The target was a phage tail assembly chaperone protein from an unclassified Pseudomonas, possibly a single domain of it.

Target sequence: MGVYFDPVSLGFIPEAWRTDGTYTEETWPENAVLLDGEQEDQFWKREPPTGKQLGAANGLPAWVDPSPLTPMELAVAERLWRDREIEQIKWLRERHRDQQEIGGETAITAEQFGELLVYMQALRDWPQSDEFPDMEFRPIAPPWIAEQTQ

Starting binder: MSPEEKIEKRKKIIKEKAKKIVKEFKKTLGDKDVAQEIEPKSDDGAGKFDLSTPEGANSLLSQMNIAINSPLYSEEKKKKARKLLKELWEIYDE

A model of the two together, with the target as the first chain:
Amino acid sequence: MGVYFDPVSLGFIPEAWRTDGTYTEETWPENAVLLDGEQEDQFWKREPPTGKQLGAANGLPAWVDPSPLTPMELAVAERLWRDREIEQIKWLRERHRDQQEIGGETAITAEQFGELLVYMQALRDWPQSDEFPDMEFRPIAPPWIAEQTQ
Amino acid sequence: MSPEEKIEKRKKIIKEKAKKIVKEFKKTLGDKDVAQEIEPKSDDGAGKFDLSTPEGANSLLSQMNIAINSPLYSEEKKKKARKLLKELWEIYDE
Repeated sequence: MGVYFDPVSLGFIPEAWRTDGTYTEETWPENAVLLDGEQEDQFWKREPPTGKQLGAANGLPAWVDPSPLTPMELAVAERLWRDREIEQIKWLRERHRDQQEIGGETAITAEQFGELLVYMQALRDWPQSDEFPDMEFRPIAPPWIAEQTQ
Repeated sequence: MSPEEKIEKRKKIIKEKAKKIVKEFKKTLGDKDVAQEIEPKSDDGAGKFDLSTPEGANSLLSQMNIAINSPLYSEEKKKKARKLLKELWEIYDE
């Protein structure tokens, strides 16, 4: 059993579908190419390799690099990163406040707590930054936070 | 069964399978822009993919395959979406 590949739609069509009435001459994709066994084994019903997507090269299937993200997609990704970062560290803020309410020793210093609050505010403001959504300009976490999170 | 009846049964099975899987795929990704790009054509004429035809179902498979590699989604969402894509590949066995 064989399969055609249509480089326009990036779709596959079982060979039997061409001749059993499923397609007509009017609906058949004119650029569809019958794949050989090696091409079929490599591409049909196969997940793309990590970091690749299905594309076409010279009318045949190929694993290609994904298209670059649009500015909107980049912005969505950076908001998701920001939200996750806040969620991962806000327990440090809550713990410090609880320890202050109880009295006695705190796990982080008052200076570290101030740095935490400044970082969390920078994260909230990240989408309003002129550099947003360029990840090179993300707010930088105080180094000690990594020692507290696992 | 006549050839025409066999083909019509296949089209119906493909359409129903694709509609079910698209619904789950949209729910899994939760991405409004992607949901529009994989929208089946409705009776009202809205949407992109005519699931009553093999061409429309095939084009939908292509679009879903591209979407699962987007870096916007967590690996957990991608794994679930890949499972749905594999279920949709069963239309080729019809």

All structures and outcomes here were computed, and none was checked by experiment.

When p.Ile7Val, p.Glu37Leu and p.Ser62Asn went into the binder, predicted affinity for the target rose. In helix 1, Val7 kept the old contact with target Gly21 and added Asp20. In helix 2, Glu37 had made no steady contact, whereas Leu37 lay against target Met72 and Glu73, plausibly burying nonpolar surface. In helix 3, Asn62 kept serine's backbone hydrogen bond to target Leu10 but lost the one to Ser9. This candidate became the parent, the design on which further mutations were made.

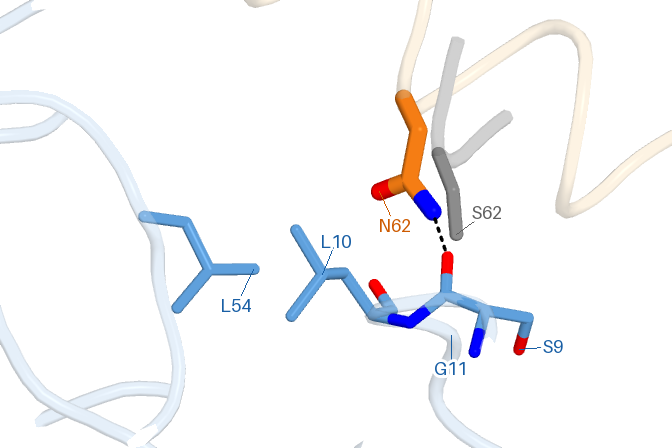
Binder p.Ser62Asn near target Ser9, Leu10 and Gly11, with the old side chain gray, the new one orange and target residues blue. Dashes in these pictures mark polar contacts in a single prediction; the text follows the consensus of the predictions, so the two can differ.

Under p.Ile14Val, p.Asn65Arg and p.Asn69Gly, predicted affinity moved sharply downward. The candidate had no reliable docked position and was dropped. In the parent, Ile14 rested on target Trp17, Asn65 grazed Pro48 and Leu54, and Asn69 hydrogen-bonded to the Lys52 backbone. Glycine cannot supply that side-chain bond and tends to weaken helices, though any of the mutations could have contributed.

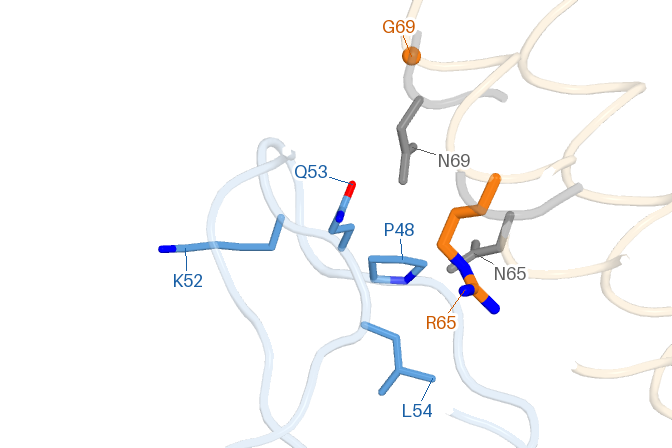
Binder p.Asn69Gly and p.Asn65Arg, overlaid on the parent's pose, near target Pro48, Lys52, Gln53 and Leu54.

The binder was next changed by p.Pro54Gly and p.Tyr92Lys. What followed for modelled binding was severe impairment, with no dependable pose. Pro54 had sat against target Trp17 and Thr22, while Tyr92, in helix 4, lay among Phe12, Pro14, Trp44 and Lys45. A flexible, charged lysine was probably a poor substitute for a ring in that largely nonpolar patch.

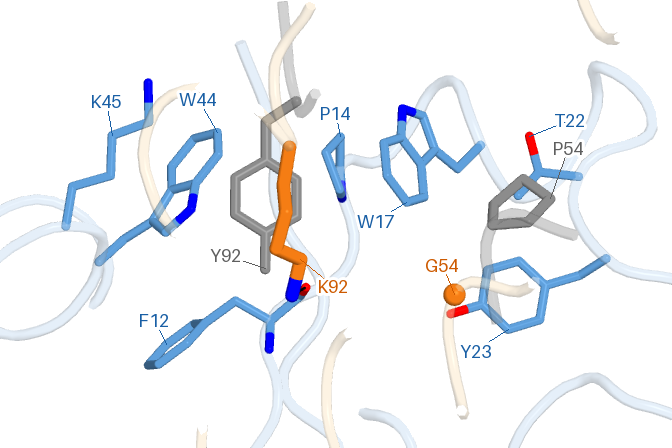
Binder p.Tyr92Lys and p.Pro54Gly with target Phe12, Pro14, Trp17, Thr22, Trp44 and Lys45.

What p.Arg10Leu, p.Lys86Asn and p.Asp93Thr produced was far weaker predicted binding. Each removed a salt bridge: binder Arg10 to target Asp20, Lys86 to target Glu47, and Asp93 to target Lys45. Arg10 had also touched target Trp17 and hydrogen-bonded to Thr22. Losing so much charge pairing at once may explain why no convincing complex emerged.

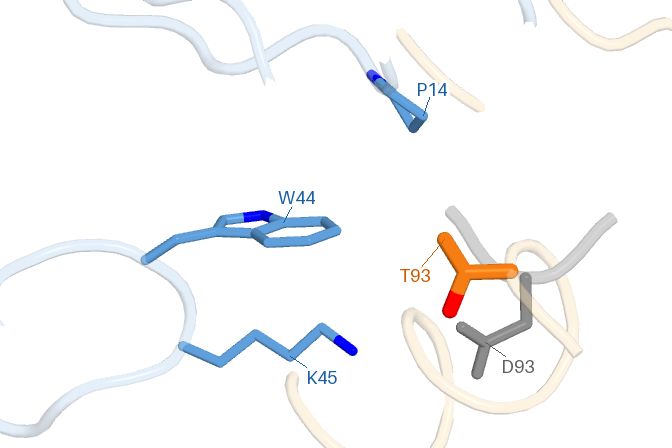
Binder p.Asp93Thr near target Pro14, Trp44 and Lys45.

When p.Val7Gly, p.Arg10Tyr and p.Lys86Glu were introduced, expected affinity fell steeply, and the placement became uncertain. Glycine removed the side chain lying on target Asp20 and Gly21, tyrosine could not replace arginine's charge beside Asp20, and Glu86 put an acid where lysine had paired with target Glu47.

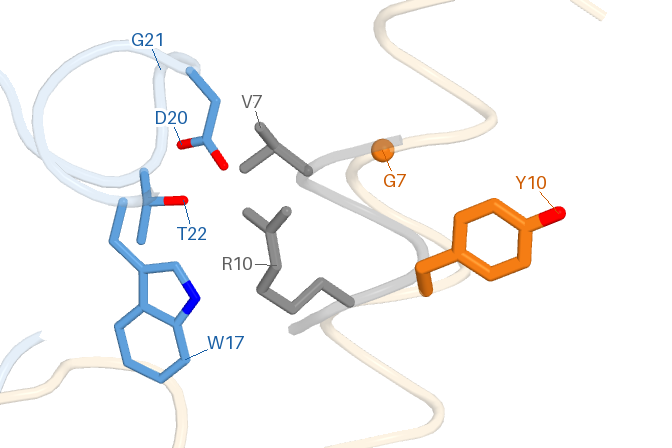
Binder p.Arg10Tyr and p.Val7Gly, overlaid on the parent's pose, near target Trp17, Asp20, Gly21 and Thr22.

Under p.Tyr92Phe and p.Glu94Leu, computed affinity dropped a long way, again without a trustworthy pose. Phenylalanine kept the ring that had met target Phe12, Pro14, Trp44 and Lys45, and the terminal Glu94 had only brushed Trp17. Those contacts did not explain so large a loss.

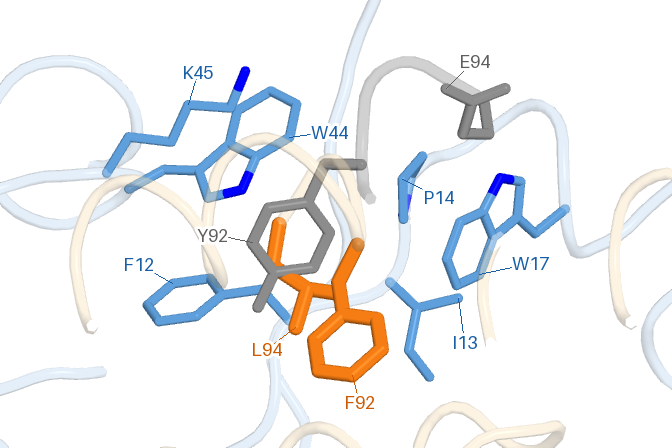
Binder p.Tyr92Phe and p.Glu94Leu, overlaid on the parent's pose, near target Phe12, Pro14, Trp17 and Trp44.

The next candidate carried p.Asp31Leu, p.Arg82His and p.Lys86Asp, and predicted binding was badly impaired. Loop residue Asp31 had scarcely reached target Val76, but Arg82 and Lys86 both leaned on target Glu47 from helix 4. A mostly neutral histidine and an aspartate would suit that acid poorly, which may be why no clear binding mode remained.

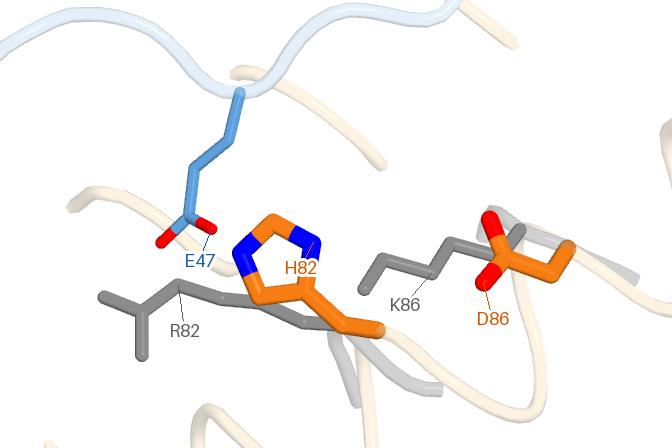
Binder p.Arg82His and p.Lys86Asp beside target Glu47.

What p.Ile14Lys, p.Leu72Pro and p.Trp89Phe gave was much weaker modelled binding, with docking unresolved. Lysine brought a charge to the contact with target Trp17. Proline constrained the loop where Leu72 had covered target Glu73, Val76 and Ala77, and phenylalanine shrank the ring spanning target Lys45, Arg46 and Glu47. The parent stayed as it was.

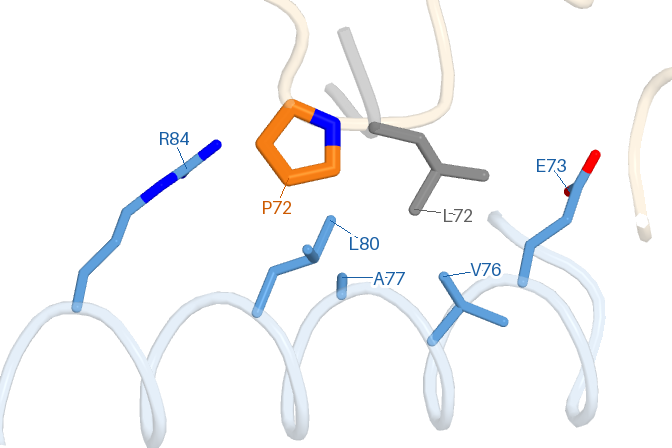
Binder p.Leu72Pro, overlaid on the parent's pose, near target Glu73, Val76, Ala77 and Leu80.

With p.Pro54Ala, p.Asn69Gln and p.Ala81Gly in the binder, predicted affinity rose substantially. Gln69 traded asparagine's bond to the target Lys52 backbone for one to the Leu54 backbone and also lay against Pro48, presumably helped by its extra methylene. Ala54 only skimmed target Thr22, and position 81 made no steady contact before or after.

Helix 3 also gained hydrogen bonds from Asn58 to target Tyr23 and from Asn62 to the target Phe12 backbone, as Asn62 shifted from Leu10 to Gly11. Leu37 left target Met72, and Lys86 lost its salt bridge, so that pairing appeared dispensable. No single mutation could be credited, and all were carried into the new parent.

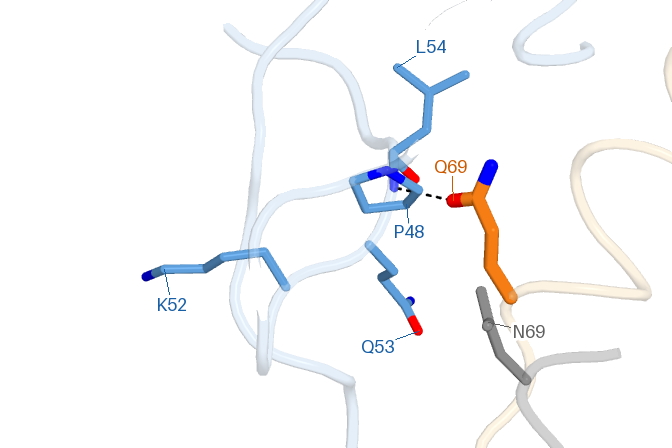
Binder p.Asn69Gln with target Pro48, Lys52, Gln53 and Leu54.

Under p.Pro3Glu and p.Gln69Asn, expected affinity moved far downward. Asn69 still touched target Pro48 but lost the Leu54 backbone bond, consistent with a shorter reach. However, Glu3 also brought a negative charge near target Asp20, where proline had made no steady contact, so the reversion was not the only suspect.

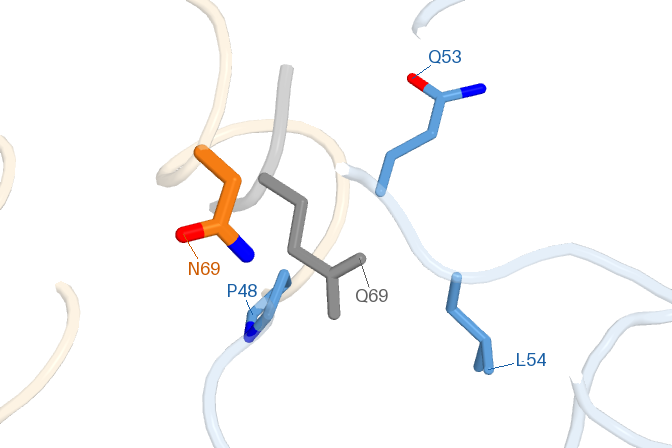
Binder p.Gln69Asn with target Pro48, Gln53 and Leu54.

The binder was then altered by p.Leu29Phe and p.Leu72Phe, and a major impairment of computed binding followed. Leu72 had nestled against target Leu69, Glu73, Val76 and Ala77, but Phe72 kept only Ala77. Phe29 lost leucine's faint contact with target Leu80. The binder shifted, separating Glu55 from target Tyr23 and Thr27 and breaking the Asn58 bond to Tyr23. The rings may have been too bulky for this helical surface.

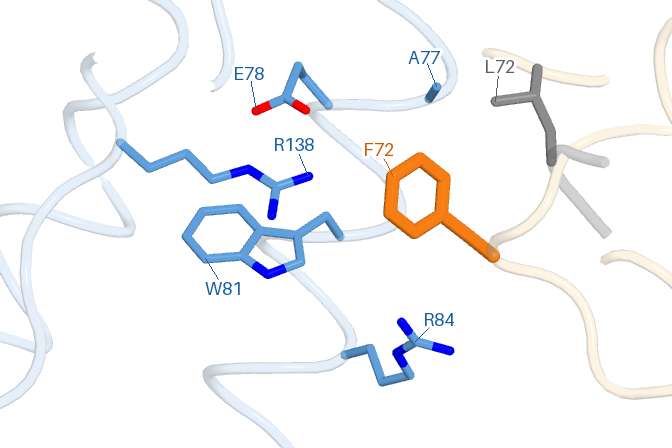
Binder p.Leu72Phe, with the parent overlaid on the candidate's pose, near target Ala77, Glu78, Trp81 and Arg84.

What p.Ala54Thr, p.Asn58Asp and p.Arg82Val produced was far weaker predicted binding and no credible pose. Asn58 had touched target Trp17 and hydrogen-bonded to Tyr23 and the Phe12 backbone. Aspartate lacks its amide donor and would be costly to bury. Val82 gave up the salt bridge to target Glu47, while Thr54 added a branched side chain near target Thr22.

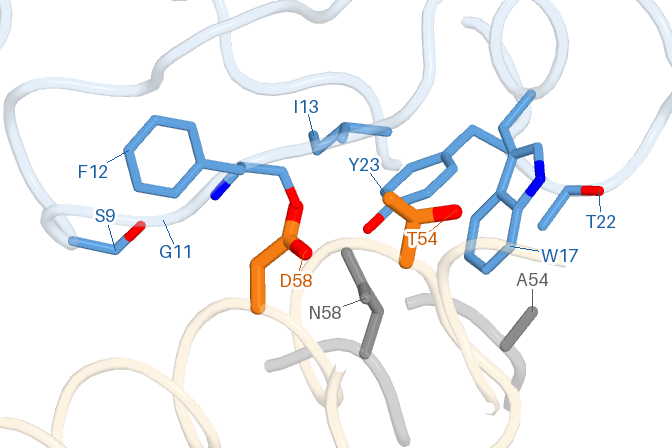
Binder p.Asn58Asp and p.Ala54Thr, overlaid on the parent's pose, near target Phe12, Trp17, Thr22 and Tyr23.

When p.Val34Ile and p.Leu72Ile were put in, modelled affinity rose. Ile34, in helix 2, reached target Val76, which valine had not steadily done, and Ile72 kept all of leucine's partners. Binder Asp31 now met target Val76 and formed a salt bridge with Arg79, and Ala54 settled on target Trp17, although Asp93 lost its pairing with target Lys45. Fuller coverage of Val76 seemed a reasonable explanation. This candidate became the parent.

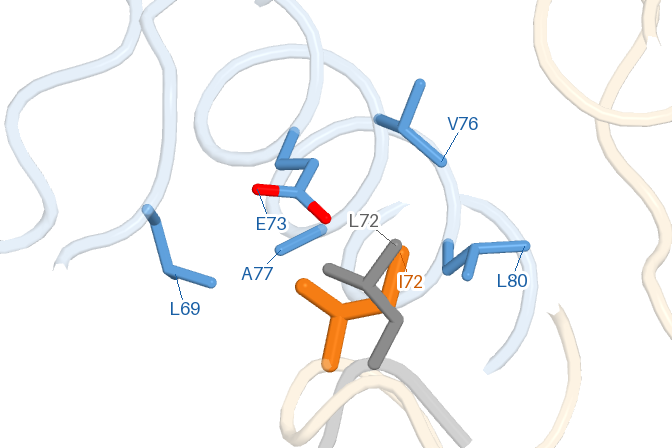
Binder p.Leu72Ile with target Leu69, Glu73, Val76, Ala77 and Leu80.

Under p.Asn62Leu and p.Ile72Leu, predicted affinity declined heavily. Leu62 touched target Leu10 but gave up asparagine's contact with Gly11 and its bond to the Phe12 backbone. The binder moved: Leu72 kept only target Ala77, Asn58 lost Trp17 and Tyr23, and Ile66 left Leu10. Since leucine had served at position 72 in earlier parents, the missing polar group at 62 was the likelier cause.

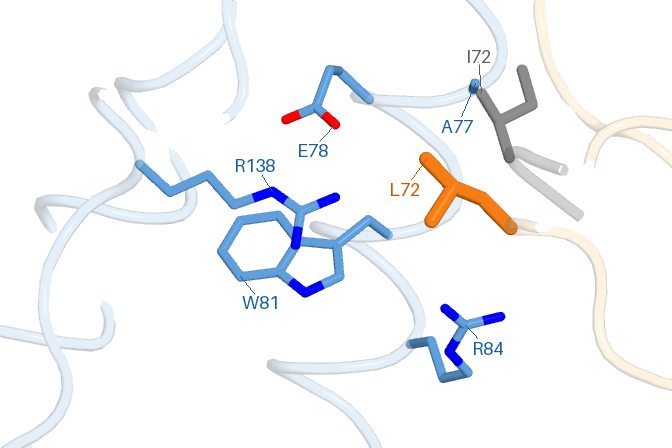
Binder p.Ile72Leu, with the parent overlaid on the candidate's pose, near target Ala77, Glu78, Trp81 and Arg84.

The parent was next changed by p.Pro3Lys, p.Ala54Pro and p.Tyr92Phe, and computed binding suffered greatly. Lys3 gained contact with target Asp20 and a bond to the Thr19 backbone. Pro54 added target Thr22 and Tyr23 to alanine's contact with Trp17, while Phe92 kept Pro14, Trp17 and Trp44 but lost Lys45. Elsewhere, Asn58 lost its bond to target Tyr23, Asp31 parted from Arg79, and Ile66 from Leu10. The new local contacts apparently did not make up for these losses.

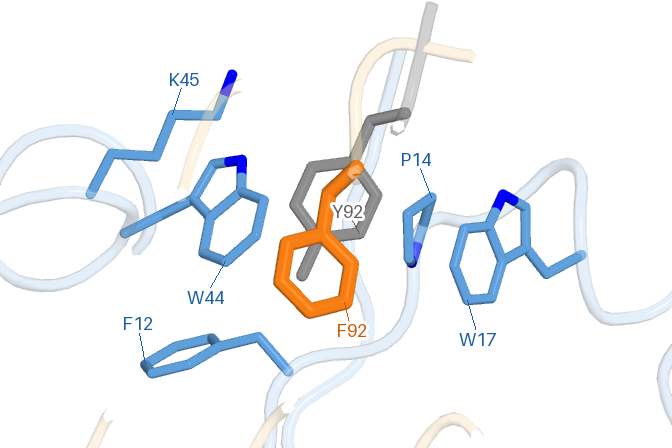
Binder p.Tyr92Phe with target Phe12, Pro14, Trp17, Trp44 and Lys45.

What p.Pro3Lys, p.Gln36Lys and p.Tyr92Phe produced was essentially unaltered predicted binding. Lys3 again reached target Thr19 and Asp20, and position 36 made no steady contact as either residue. Phe92 kept only target Trp17, which Ile91 lost, while Asp93 regained its salt bridge to Lys45. The parent was retained. The comparison pointed to p.Ala54Pro as the previous candidate's liability, perhaps because proline kept helix 3 from seating as alanine allowed.

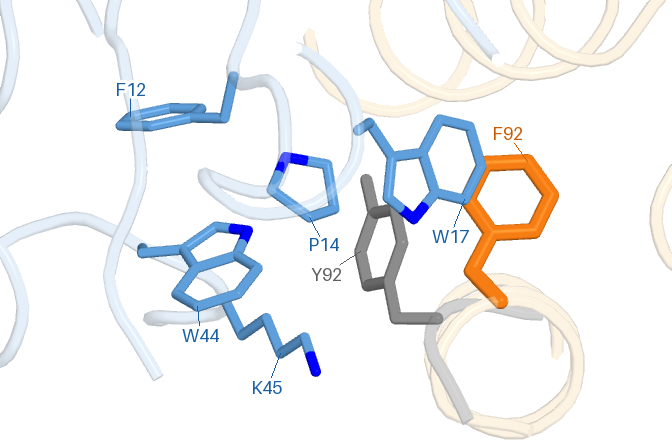
Binder p.Tyr92Phe near target Pro14, Trp17, Trp44 and Lys45.

With p.Gln36Lys and p.Tyr92Phe alone, expected affinity held about level, so p.Pro3Lys had added little despite its contacts. Lys36 stayed clear of the target, and Phe92 again touched only target Trp17. Asp93 paired with target Lys45, but Arg82 lost its salt bridge to Glu47, and binder Glu75 came close to that like charge. The tyrosine hydroxyl seemed unnecessary in this parent, which was kept.

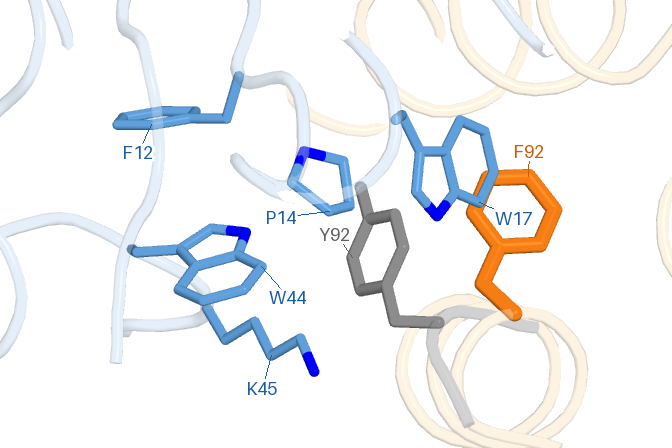
Binder p.Tyr92Phe alongside target Phe12, Pro14, Trp17, Trp44 and Lys45.

The best design was therefore the thirteenth candidate, carrying p.Ile7Val, p.Val34Ile, p.Glu37Leu, p.Pro54Ala, p.Ser62Asn, p.Asn69Gln, p.Leu72Ile and p.Ala81Gly. It had a confidently modelled interface and was predicted to bind far better than the starting binder.

Final binder: MSPEEKVEKRKKIIKEKAKKIVKEFKKTLGDKDIAQLIEPKSDDGAGKFDLSTAEGANSLLNQMNIAIQSPIYSEEKKKKGRKLLKELWEIYDE

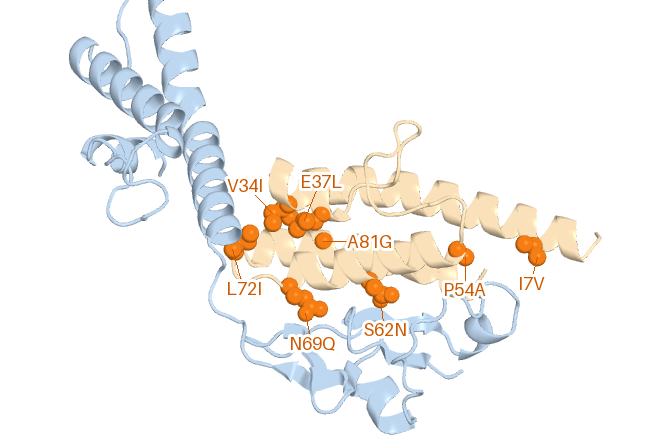
The final complex, with the target pale blue, the binder pale orange and side chains that differ from the start as orange spheres.

Overall, the predictions favored amide side chains along binder helix 3: Asn58 and Asn62 for the target Phe12 backbone, with Asn58 also bonding to Tyr23, and the longer Gln69 for the Leu54 backbone. They favored a small alanine at 54 beside target Trp17, aliphatic Ile34 and Ile72 around target Val76, and aromatic Trp89 and Tyr92 by target Lys45, with the latter also covering Pro14, Trp17 and Trp44. Around these, binder Asp31 and Asp33 paired with target Arg79, Arg82 paired with Glu47, and Arg10 bonded to Thr22.

The predictions argued against removing those amides, restoring proline at 54, placing proline or a large ring at 72, putting lysine at 92, or adding acids near target Asp20 and Glu47. Because mutations were tested in groups, these preferences were better supported in combination than singly.